Designing a minibinder for a bacterial T/G mismatch-specific endonuclease

A tryptophan sits beside a phenylalanine on a helical stretch of the bacterial T/G mismatch-specific endonuclease, offering a broad aromatic surface to a partner. The site also includes a second tryptophan, a loop tyrosine and several lysines. Here it meets a 79-residue minibinder, which approaches with its second and third helices.

Target sequence: MSRIKSRDTKPEIRLRSLLHNLGYRFRLHRKDLPGNPDIVLPKYRKIIFVHGCFWHRHEGCKMAYKVKSNIEKWERKFSQNIRRDKTNKEKLIELGWDVHVIWECETKNDEILLRIINKIFQN

Starting binder: MNYYEYQDELDRLVIEADKVDKSKYPELIKEFNRLLDEYLDITDNAPPEVTEDDLDEFANKLMYEYIPTLKEMIAKLEQ

Folding the sequences together gives this model.
Amino acid sequence: MSRIKSRDTKPEIRLRSLLHNLGYRFRLHRKDLPGNPDIVLPKYRKIIFVHGCFWHRHEGCKMAYKVKSNIEKWERKFSQNIRRDKTNKEKLIELGWDVHVIWECETKNDEILLRIINKIFQN
Amino acid sequence: MNYYEYQDELDRLVIEADKVDKSKYPELIKEFNRLLDEYLDITDNAPPEVTEDDLDEFANKLMYEYIPTLKEMIAKLEQ
């Protein structure tokens, strides 16, 4: 098990490190906002969620493992997750935030992640 | 199986996946899938002292540890 708790194994940590190295300032885990966003950048009025591909159902992604049984119960859970993600995003947009999602698989390659970050902040 | 035993069993399977020869992966994959079938029932019936934060942390382990371990074993069998 890693000495650094779960931080090094989480896509969130990879994203935070890169944002920090690029000079962006952000706040973490705002529980007072819909969906408890992973990363909040008030200066840019931007929010970034990091979504696990299995849990949040990244379309077309091999990391979105297909369960082998108990399929109906899992499909209901996945539908609940997707609806909650949509509702939270809509609420944040109503509050004036520019909301972005970065997927777990996209955080595994620094070049891909950097391109996504540049797109988010380039307008 | 109770909530704590369930967590221990998943953690054990992750450790074994890291140590065993890939000839054992079919058996481990079967065990992972069996345990995955129980996840929602176990977490829905967690003891009262298990907080929402505890359940969130467990979901993070599912997303970022358990499922990736299962996927890695499947990928290694497919070469």
């Amino acid at each position: 098990m890693s000495r650094i708790k779960s931080r090094d194994t989480k896509p969130e940590i990879r994203l935070r490190s890169l944002l920090h190295n690029l000079g962006y300032r952000f706040r973490l885990h705002r529980k007072d906002l819909p969906g408890n966003p992973d990363i909040v950048l008030p200066k840019y009025r931007k929010i970034i969620f990091v979504h696990g591909c299995f849990w949040h159902r990244h379309e077309g992604c091999k990391m979105a493992y297909k369960v082998k049984s108990n399929i109906e119960k899992w499909e209901r859970k996945f539908s609940q997750n997707i609806r909650r993600d949509k509702t939270n995003k809509e609420k944040l947009i109503e509050l004036g935030w520019d909301v972005h999602v970065i997927w777990e698989c996209e955080t595994k390659n620094d070049e891909i992640l950097l391109r996504i970050i540049n797109k988010i902040f380039q307008n | 199986m109770n909530y704590y035993e369930y967590q221990d069993e998943l953690d054990r399977l992750v450790i074994e996946a890291d140590k065993v020869d890939k000839s054992k992966y079919p058996e481990l994959i079967k065990e992972f899938n069996r345990l995955l079938d129980e996840y929602l029932d176990i977490t829905d019936n967690a003891p009262p002292e298990v907080t929402e934060d505890d359940l969130d942390e467990f979901a993070n382990k599912l997303m970022y540890e358990y499922i990736p371990t299962l996927k890695e074993m499947i990928a290694k069998l497919e070469q």

Every structure and every shift in binding described here is a computer prediction, with no experiment behind it. Each mutant is made from the reference, meaning the best design so far, and is compared with it.

At the start, binder helix 2 runs past the target's Y65, S69, N70 and W74, with binder D41 and D44 forming salt bridges to target K73. Helix 3 lies against the target's F54, W55 and Y65 and reaches across to its P11.

The first change, M63→Y in binder helix 3, scores far below the reference. The methionine rests against target W55, and with tyrosine in its place the binder has no reliable predicted position. Methionine is slim and flexible, so one plausible reading is that a rigid ring cannot adapt to the same space. The starting design stays as the reference.

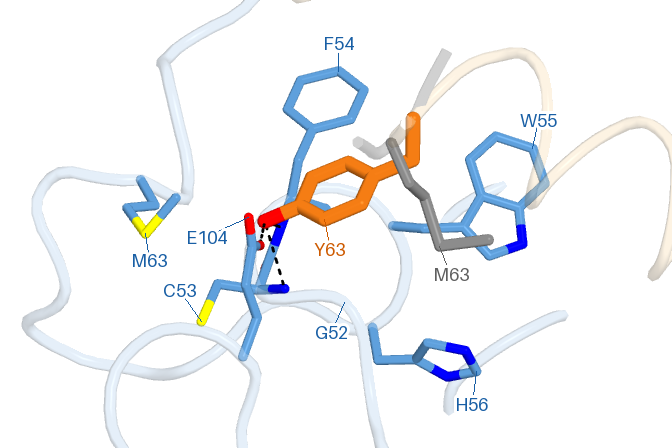
Binder M63→Y, with the old side chain in gray, the new one in orange and target residues including G52, F54 and W55 in blue. Here and below, any dashes link polar atoms that lie close in one sampled model; the discussion ignores those that don't recur across predictions.

D37→L, in helix 2, also lands far below the reference and is dropped. The aspartate hydrogen-bonds to target S69 and touches both S69 and N70, while its backbone bonds to N70. The leucine mutant yields no trustworthy complex to inspect. A bulky, greasy side chain may be a poor neighbor for this polar loop.

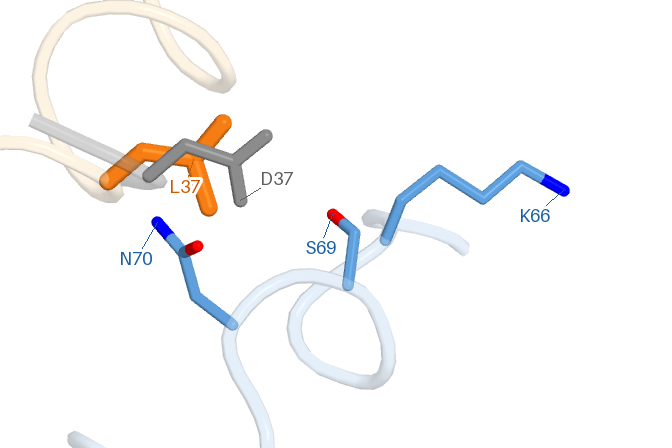
Binder D37→L beside target K66, S69 and N70.

With M63→Q, the design scores far above the reference. Where methionine touches only target W55, glutamine fits against G52, F54 and W55 and hydrogen-bonds to the backbone of C53, F54 and W55. Glutamine has much the same reach and flexibility as methionine, but it ends in an amide that can both donate and accept hydrogen bonds. The gain probably comes from pairing that amide with main-chain groups beside the target's aromatic rings. This mutant becomes the reference.

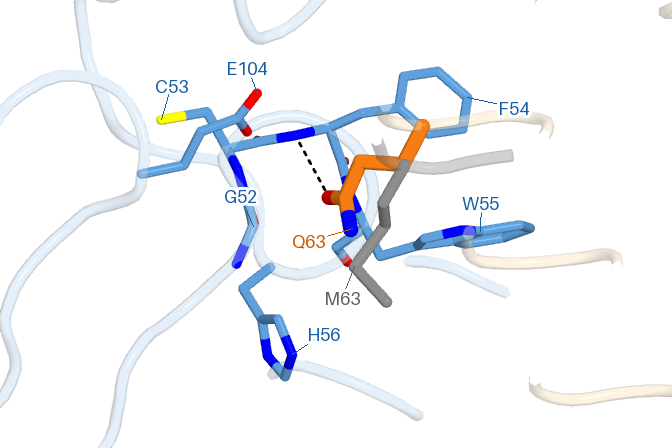
Binder M63→Q alongside the target stretch from G52 to H56, with E104 also drawn.

N33→I, in helix 2, falls far below the new reference. The asparagine makes a hydrogen bond to target Y65 and lies against K68. Isoleucine's side chain cannot make that bond, and it branches close to the backbone. Either feature could be responsible, but the mutant's placement is too uncertain to tell them apart. N33 stays.

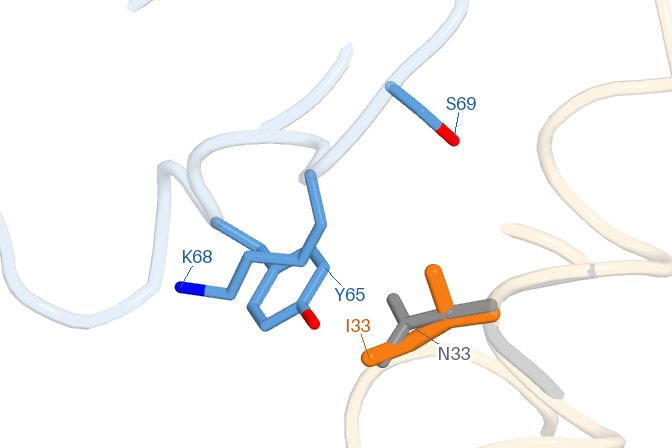
Binder N33→I, overlaid on the earlier design's pose, near target Y65, K68 and S69.

Back on helix 3, Q63→H scores far below the reference. Glutamine's fit against target G52, F54 and W55, along with its backbone hydrogen bonds, gives way to a complex that cannot be modelled with confidence. Histidine can form hydrogen bonds too, so polarity alone seems insufficient. Together with the tyrosine result, this suggests that the spot suits a slender, flexible chain better than a ring. Glutamine is kept.

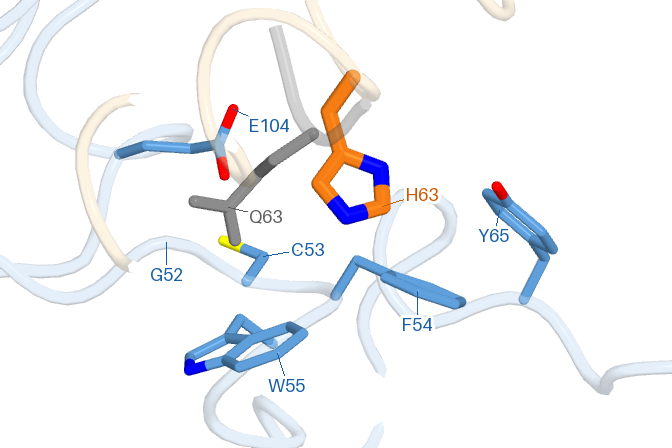
Binder Q63→H among target residues including G52, C53, F54 and W55.

I67→L comes out about level with the reference. Both side chains extend from helix 3 to contact target F54 and Y65. They are hydrocarbons of equal size that branch in different places, and the aromatic rings appear to accept either shape. With no clear gain, isoleucine remains.

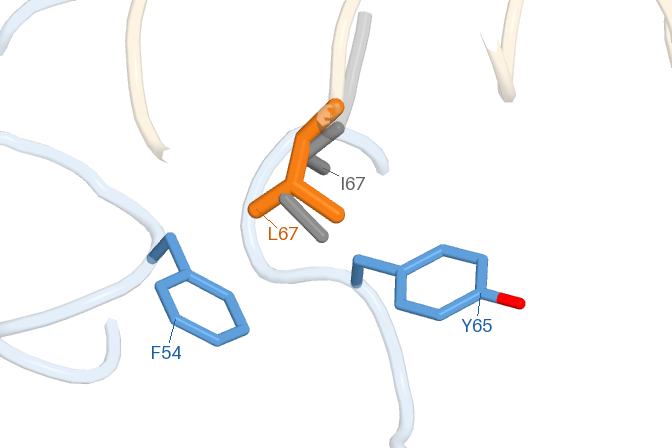
Binder I67→L with target F54 and Y65.

A75→D, near the end of helix 3, scores above the reference. Neither alanine nor aspartate keeps a lasting contact with the target. Nearby, binder K71 trades a hydrogen bond to the backbone of target K62 for packing against that residue, and binder I74 regains a contact with target Y65. The added negative charge might adjust the end of the helix or complement a lysine-rich site, but the contacts offer no clear explanation. D75 is carried forward alongside Q63.

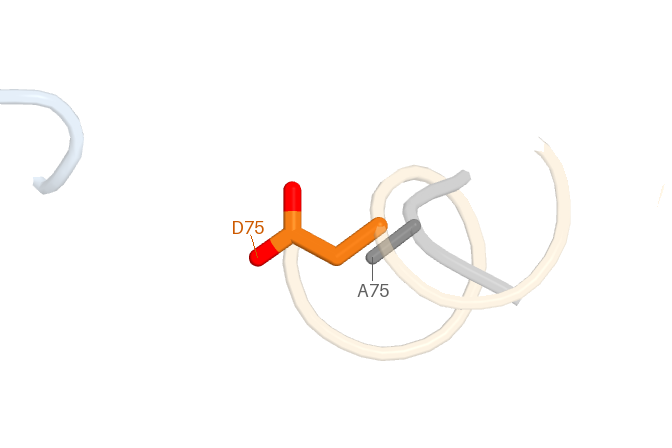
Binder A75→D, with no target residue near enough to be drawn.

The mutant Y64→N scores below this reference. From helix 3, the tyrosine spans the target's I4, T9, P11, G52 and E104, whereas asparagine only grazes P11 and E104. Other contacts go too: binder E57 leaves target K5 and S6, and binder N60 loses its hydrogen bond to the K5 backbone. The large ring seems to help hold the target's N-terminal segment against the binder, and it is retained.

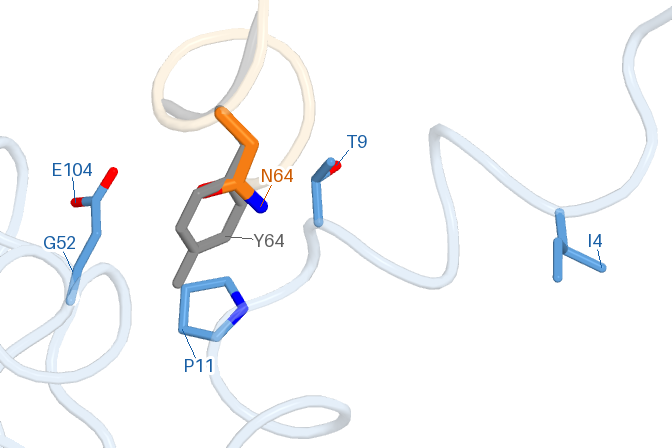
Binder Y64→N with target I4, T9, P11, G52 and E104.

L62→E drops the design far below the reference. This helix 3 leucine sits against target F54 and W55, and no dependable binding arrangement emerges with glutamate. Burying a carboxylate against aromatic rings would strip away its water without supplying a partner charge, which is a likely cause. The change is discarded.

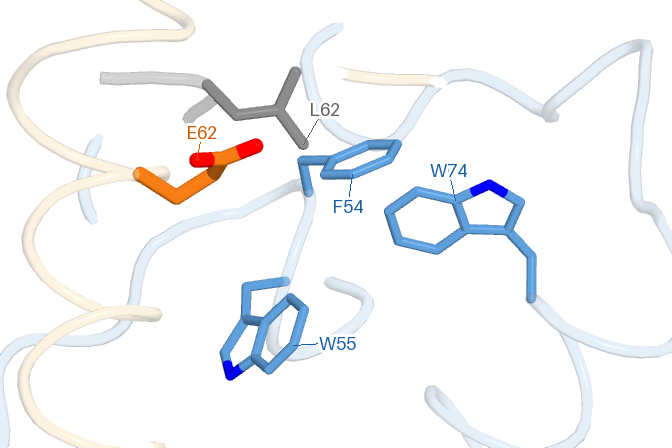
Binder L62→E facing target F54, W55 and W74.

D37→L comes up again, now alongside Q63 and D75, and again scores far below the reference. This time there is a complex to examine. Leucine still touches target S69 and keeps the backbone bond to N70, but the hydrogen bond to S69 is gone. Over on helix 3, binder E57, N60 and K61 lose contacts with target S6, K5 and I4, respectively. Making room for leucine may disturb how the whole binder sits. The reference is unchanged.

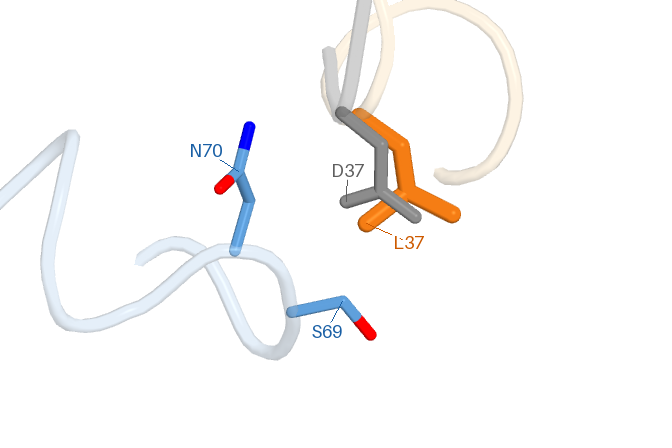
Binder D37→L next to target S69 and N70.

D56→E, on helix 3, scores about the same as the reference. Aspartate and glutamate each touch target S6. The extra methylene preserves the charge and finds no new partner, which fits the neutral result, and the change is not adopted.

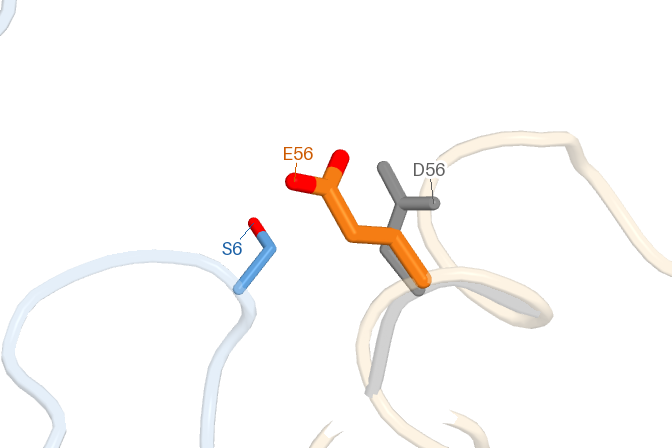
Binder D56→E beside target S6.

Y64→E places the design below the reference. Glutamate reaches target K10 but gives up the tyrosine's contacts with I4, T9, P11, G52 and E104. As with asparagine, binder E57 comes away from target K5 and S6, and binder N60 loses its bond to K5. An acid near a lysine looks attractive, yet it apparently cannot make up for the ring's broad surface. Tyrosine stays.

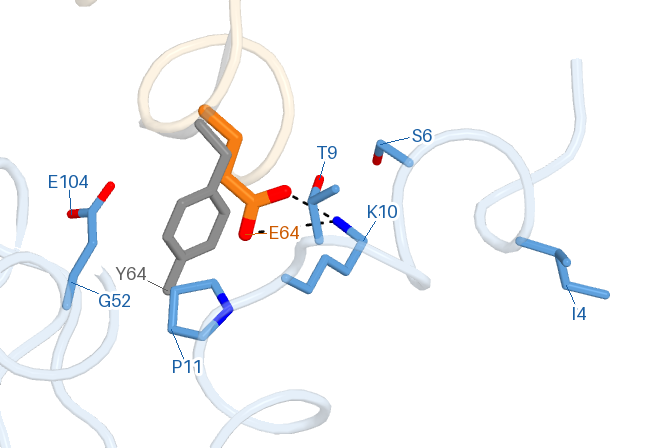
Binder Y64→E with target residues including I4, T9, K10, P11 and E104.

N60→Y also scores below the reference. The asparagine, on helix 3, hydrogen-bonds to the backbone of target K5 and S6, while tyrosine leans on K10 instead. Binder E57 loses touch with target S6, and binder K61 and Y64 both part from target I4. A small amide seems better suited to lying close along this loop's main chain than a large ring does, so N60 is retained.

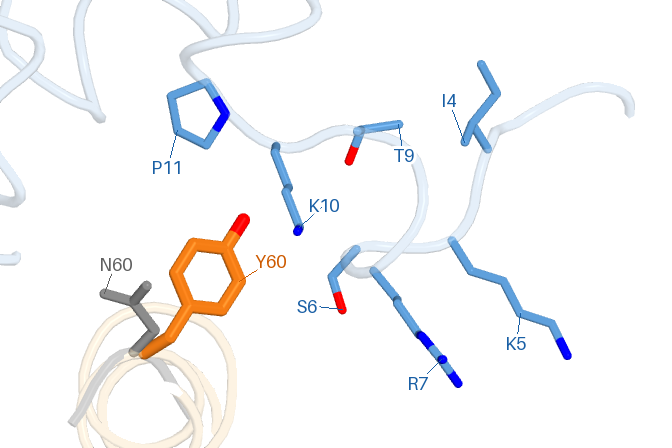
Binder N60→Y along the target's N-terminal segment, including I4, K5, S6 and K10.

D37→G scores above the reference. Glycine keeps the backbone hydrogen bond to target N70 but gives up both the bond and the packing with S69, and binder E57 loses its contact with target S6. Those losses do not explain an improvement, especially as glycine usually makes a helix less stable. One possibility is that helix 2 settles more comfortably against the loop with no side chain in the way. That would also fit the leucine mutants, whose problem now looks more like bulk than the missing S69 bond. G37 joins Q63 and D75 in the reference.

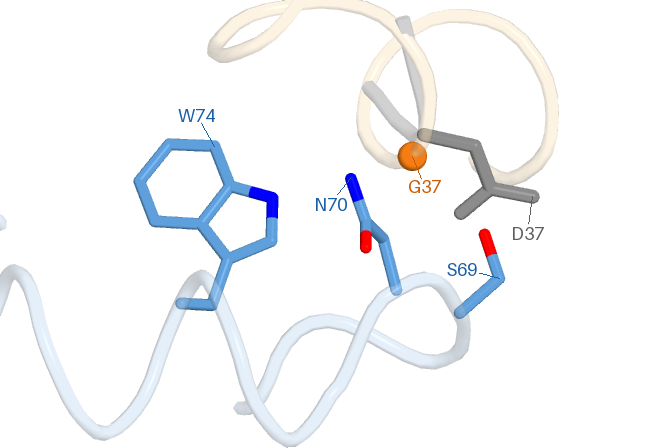
Binder D37→G with target S69, N70 and W74.

With I67→S, the design comes in below the reference. Serine still touches target F54 and Y65 and adds hydrogen bonds to Y65 through both side chain and backbone, but the binder shifts. Binder L62 now meets target W74, and binder Q63 and Y64 bond to the backbone of target G52. In exchange, binder N33 loses its bond to target Y65, binder L36 leaves that same ring, and the backbone of binder A59 loses its bond to target W55. The new hydrogen bonds apparently do not repay the disruption of an arrangement built around a hydrophobic side chain. I67 stays.

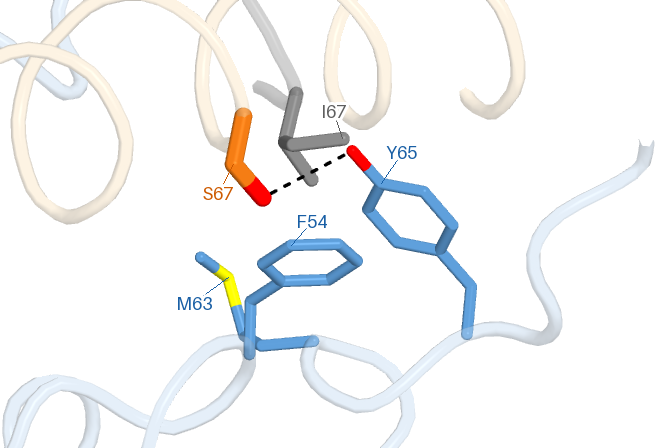
Binder I67→S near target F54, M63 and Y65.

L62→K ends up far below the reference and is set aside. Leucine's contact with target F54 and W55 is replaced by a complex too uncertain to interpret. Since glutamate and lysine both fare badly here, the trouble is probably charge of either sign against this aromatic surface.

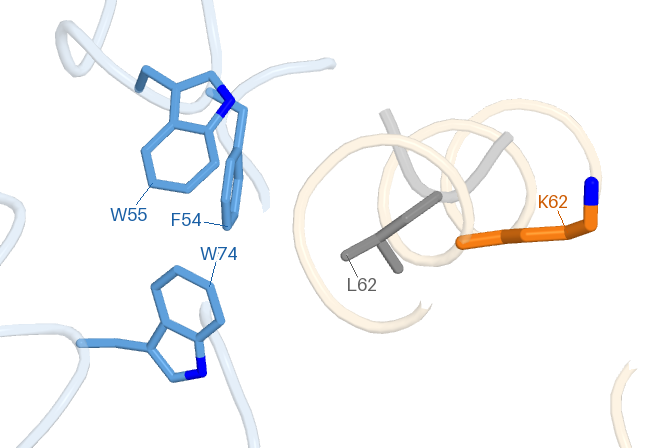
Binder L62→K opposite target F54, W55 and W74.

I67→V roughly ties with the reference. Valine maintains the contacts with target F54 and Y65, although binder Q63 no longer rests on target G52. Read with the leucine and serine mutants, this suggests that position 67 needs hydrophobic character more than an exact size. The reference keeps isoleucine.

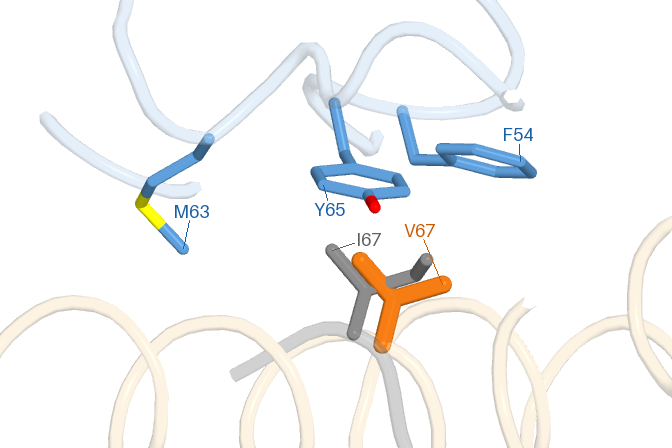
Binder I67→V with target F54, M63 and Y65.

In helix 2, Y39→F scores on a par with the reference. Either ring lies against target W55 and W74, and elsewhere binder Y64 loses its contact with target G52. The ring, then, seems to do the work at position 39, with little help from the hydroxyl. The change is not carried forward.

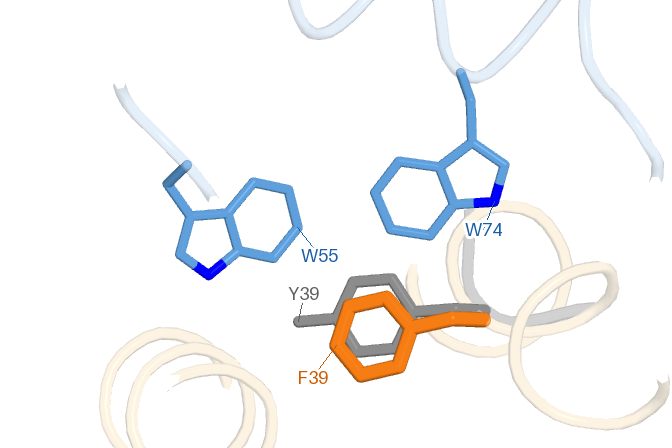
Binder Y39→F beside target W55 and W74.

K71→Y, on helix 3, leaves the design about level with the reference. Lysine touches target K62 and Y65, while tyrosine keeps target K62 and exchanges Y65 for the target's M63. One packing partner appears to be about as good as the other, and lysine remains.

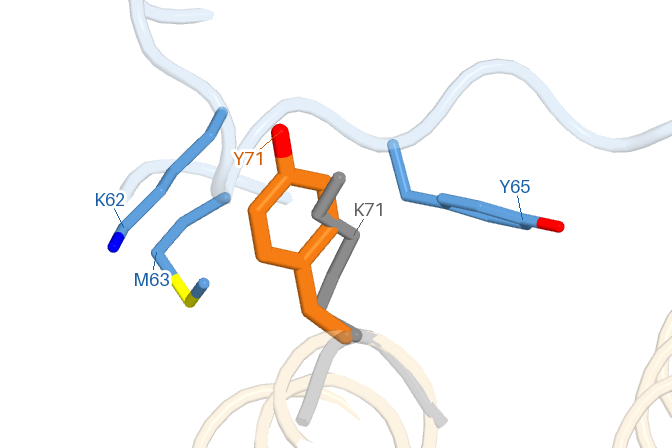
Binder K71→Y near target K62, M63 and Y65.

The best design overall is D37→G + M63→Q + A75→D. It scores far above the start, and its interface is predicted with confidence.

Final binder: MNYYEYQDELDRLVIEADKVDKSKYPELIKEFNRLLGEYLDITDNAPPEVTEDDLDEFANKLQYEYIPTLKEMIDKLEQ

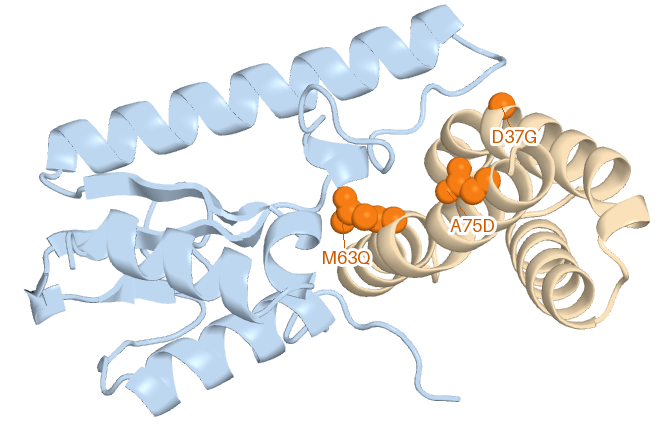
The whole final complex, with the target in pale blue, the binder in pale orange and the side chains that differ from the start as orange spheres.

The predictions favor a binder that covers the target's F54, W55, Y65 and W74 with hydrophobic side chains. Binder position 62 wants leucine over a charge of either sign. Position 67 accepts isoleucine, leucine or valine but does less well with serine, and position 39 takes tyrosine or phenylalanine. Position 64 is best served by tyrosine, whose ring reaches from the target's N-terminal segment to G52 and E104 as the smaller polar replacements do not. Binder L36, L40, L70 and I74 add packing, and D41 and D44 pair with target K73, though none of these is varied here.

Within and around that surface, the predictions reward polar groups that fit closely. The clearest case is glutamine at binder position 63, which in the final model lies against target G52, F54 and W55 and bonds to the W55 backbone; rings are to be avoided there. Asparagine is preferred over isoleucine at 33, where it bonds to target Y65, and over tyrosine at 60, where it bonds to the backbone of target K5. At 37, facing the target's S69 and N70, glycine does best and leucine is strongly disfavored. Positions 56 and 71 tolerate the alternatives tried, and aspartate is favored over alanine at 75 even without a lasting contact of its own.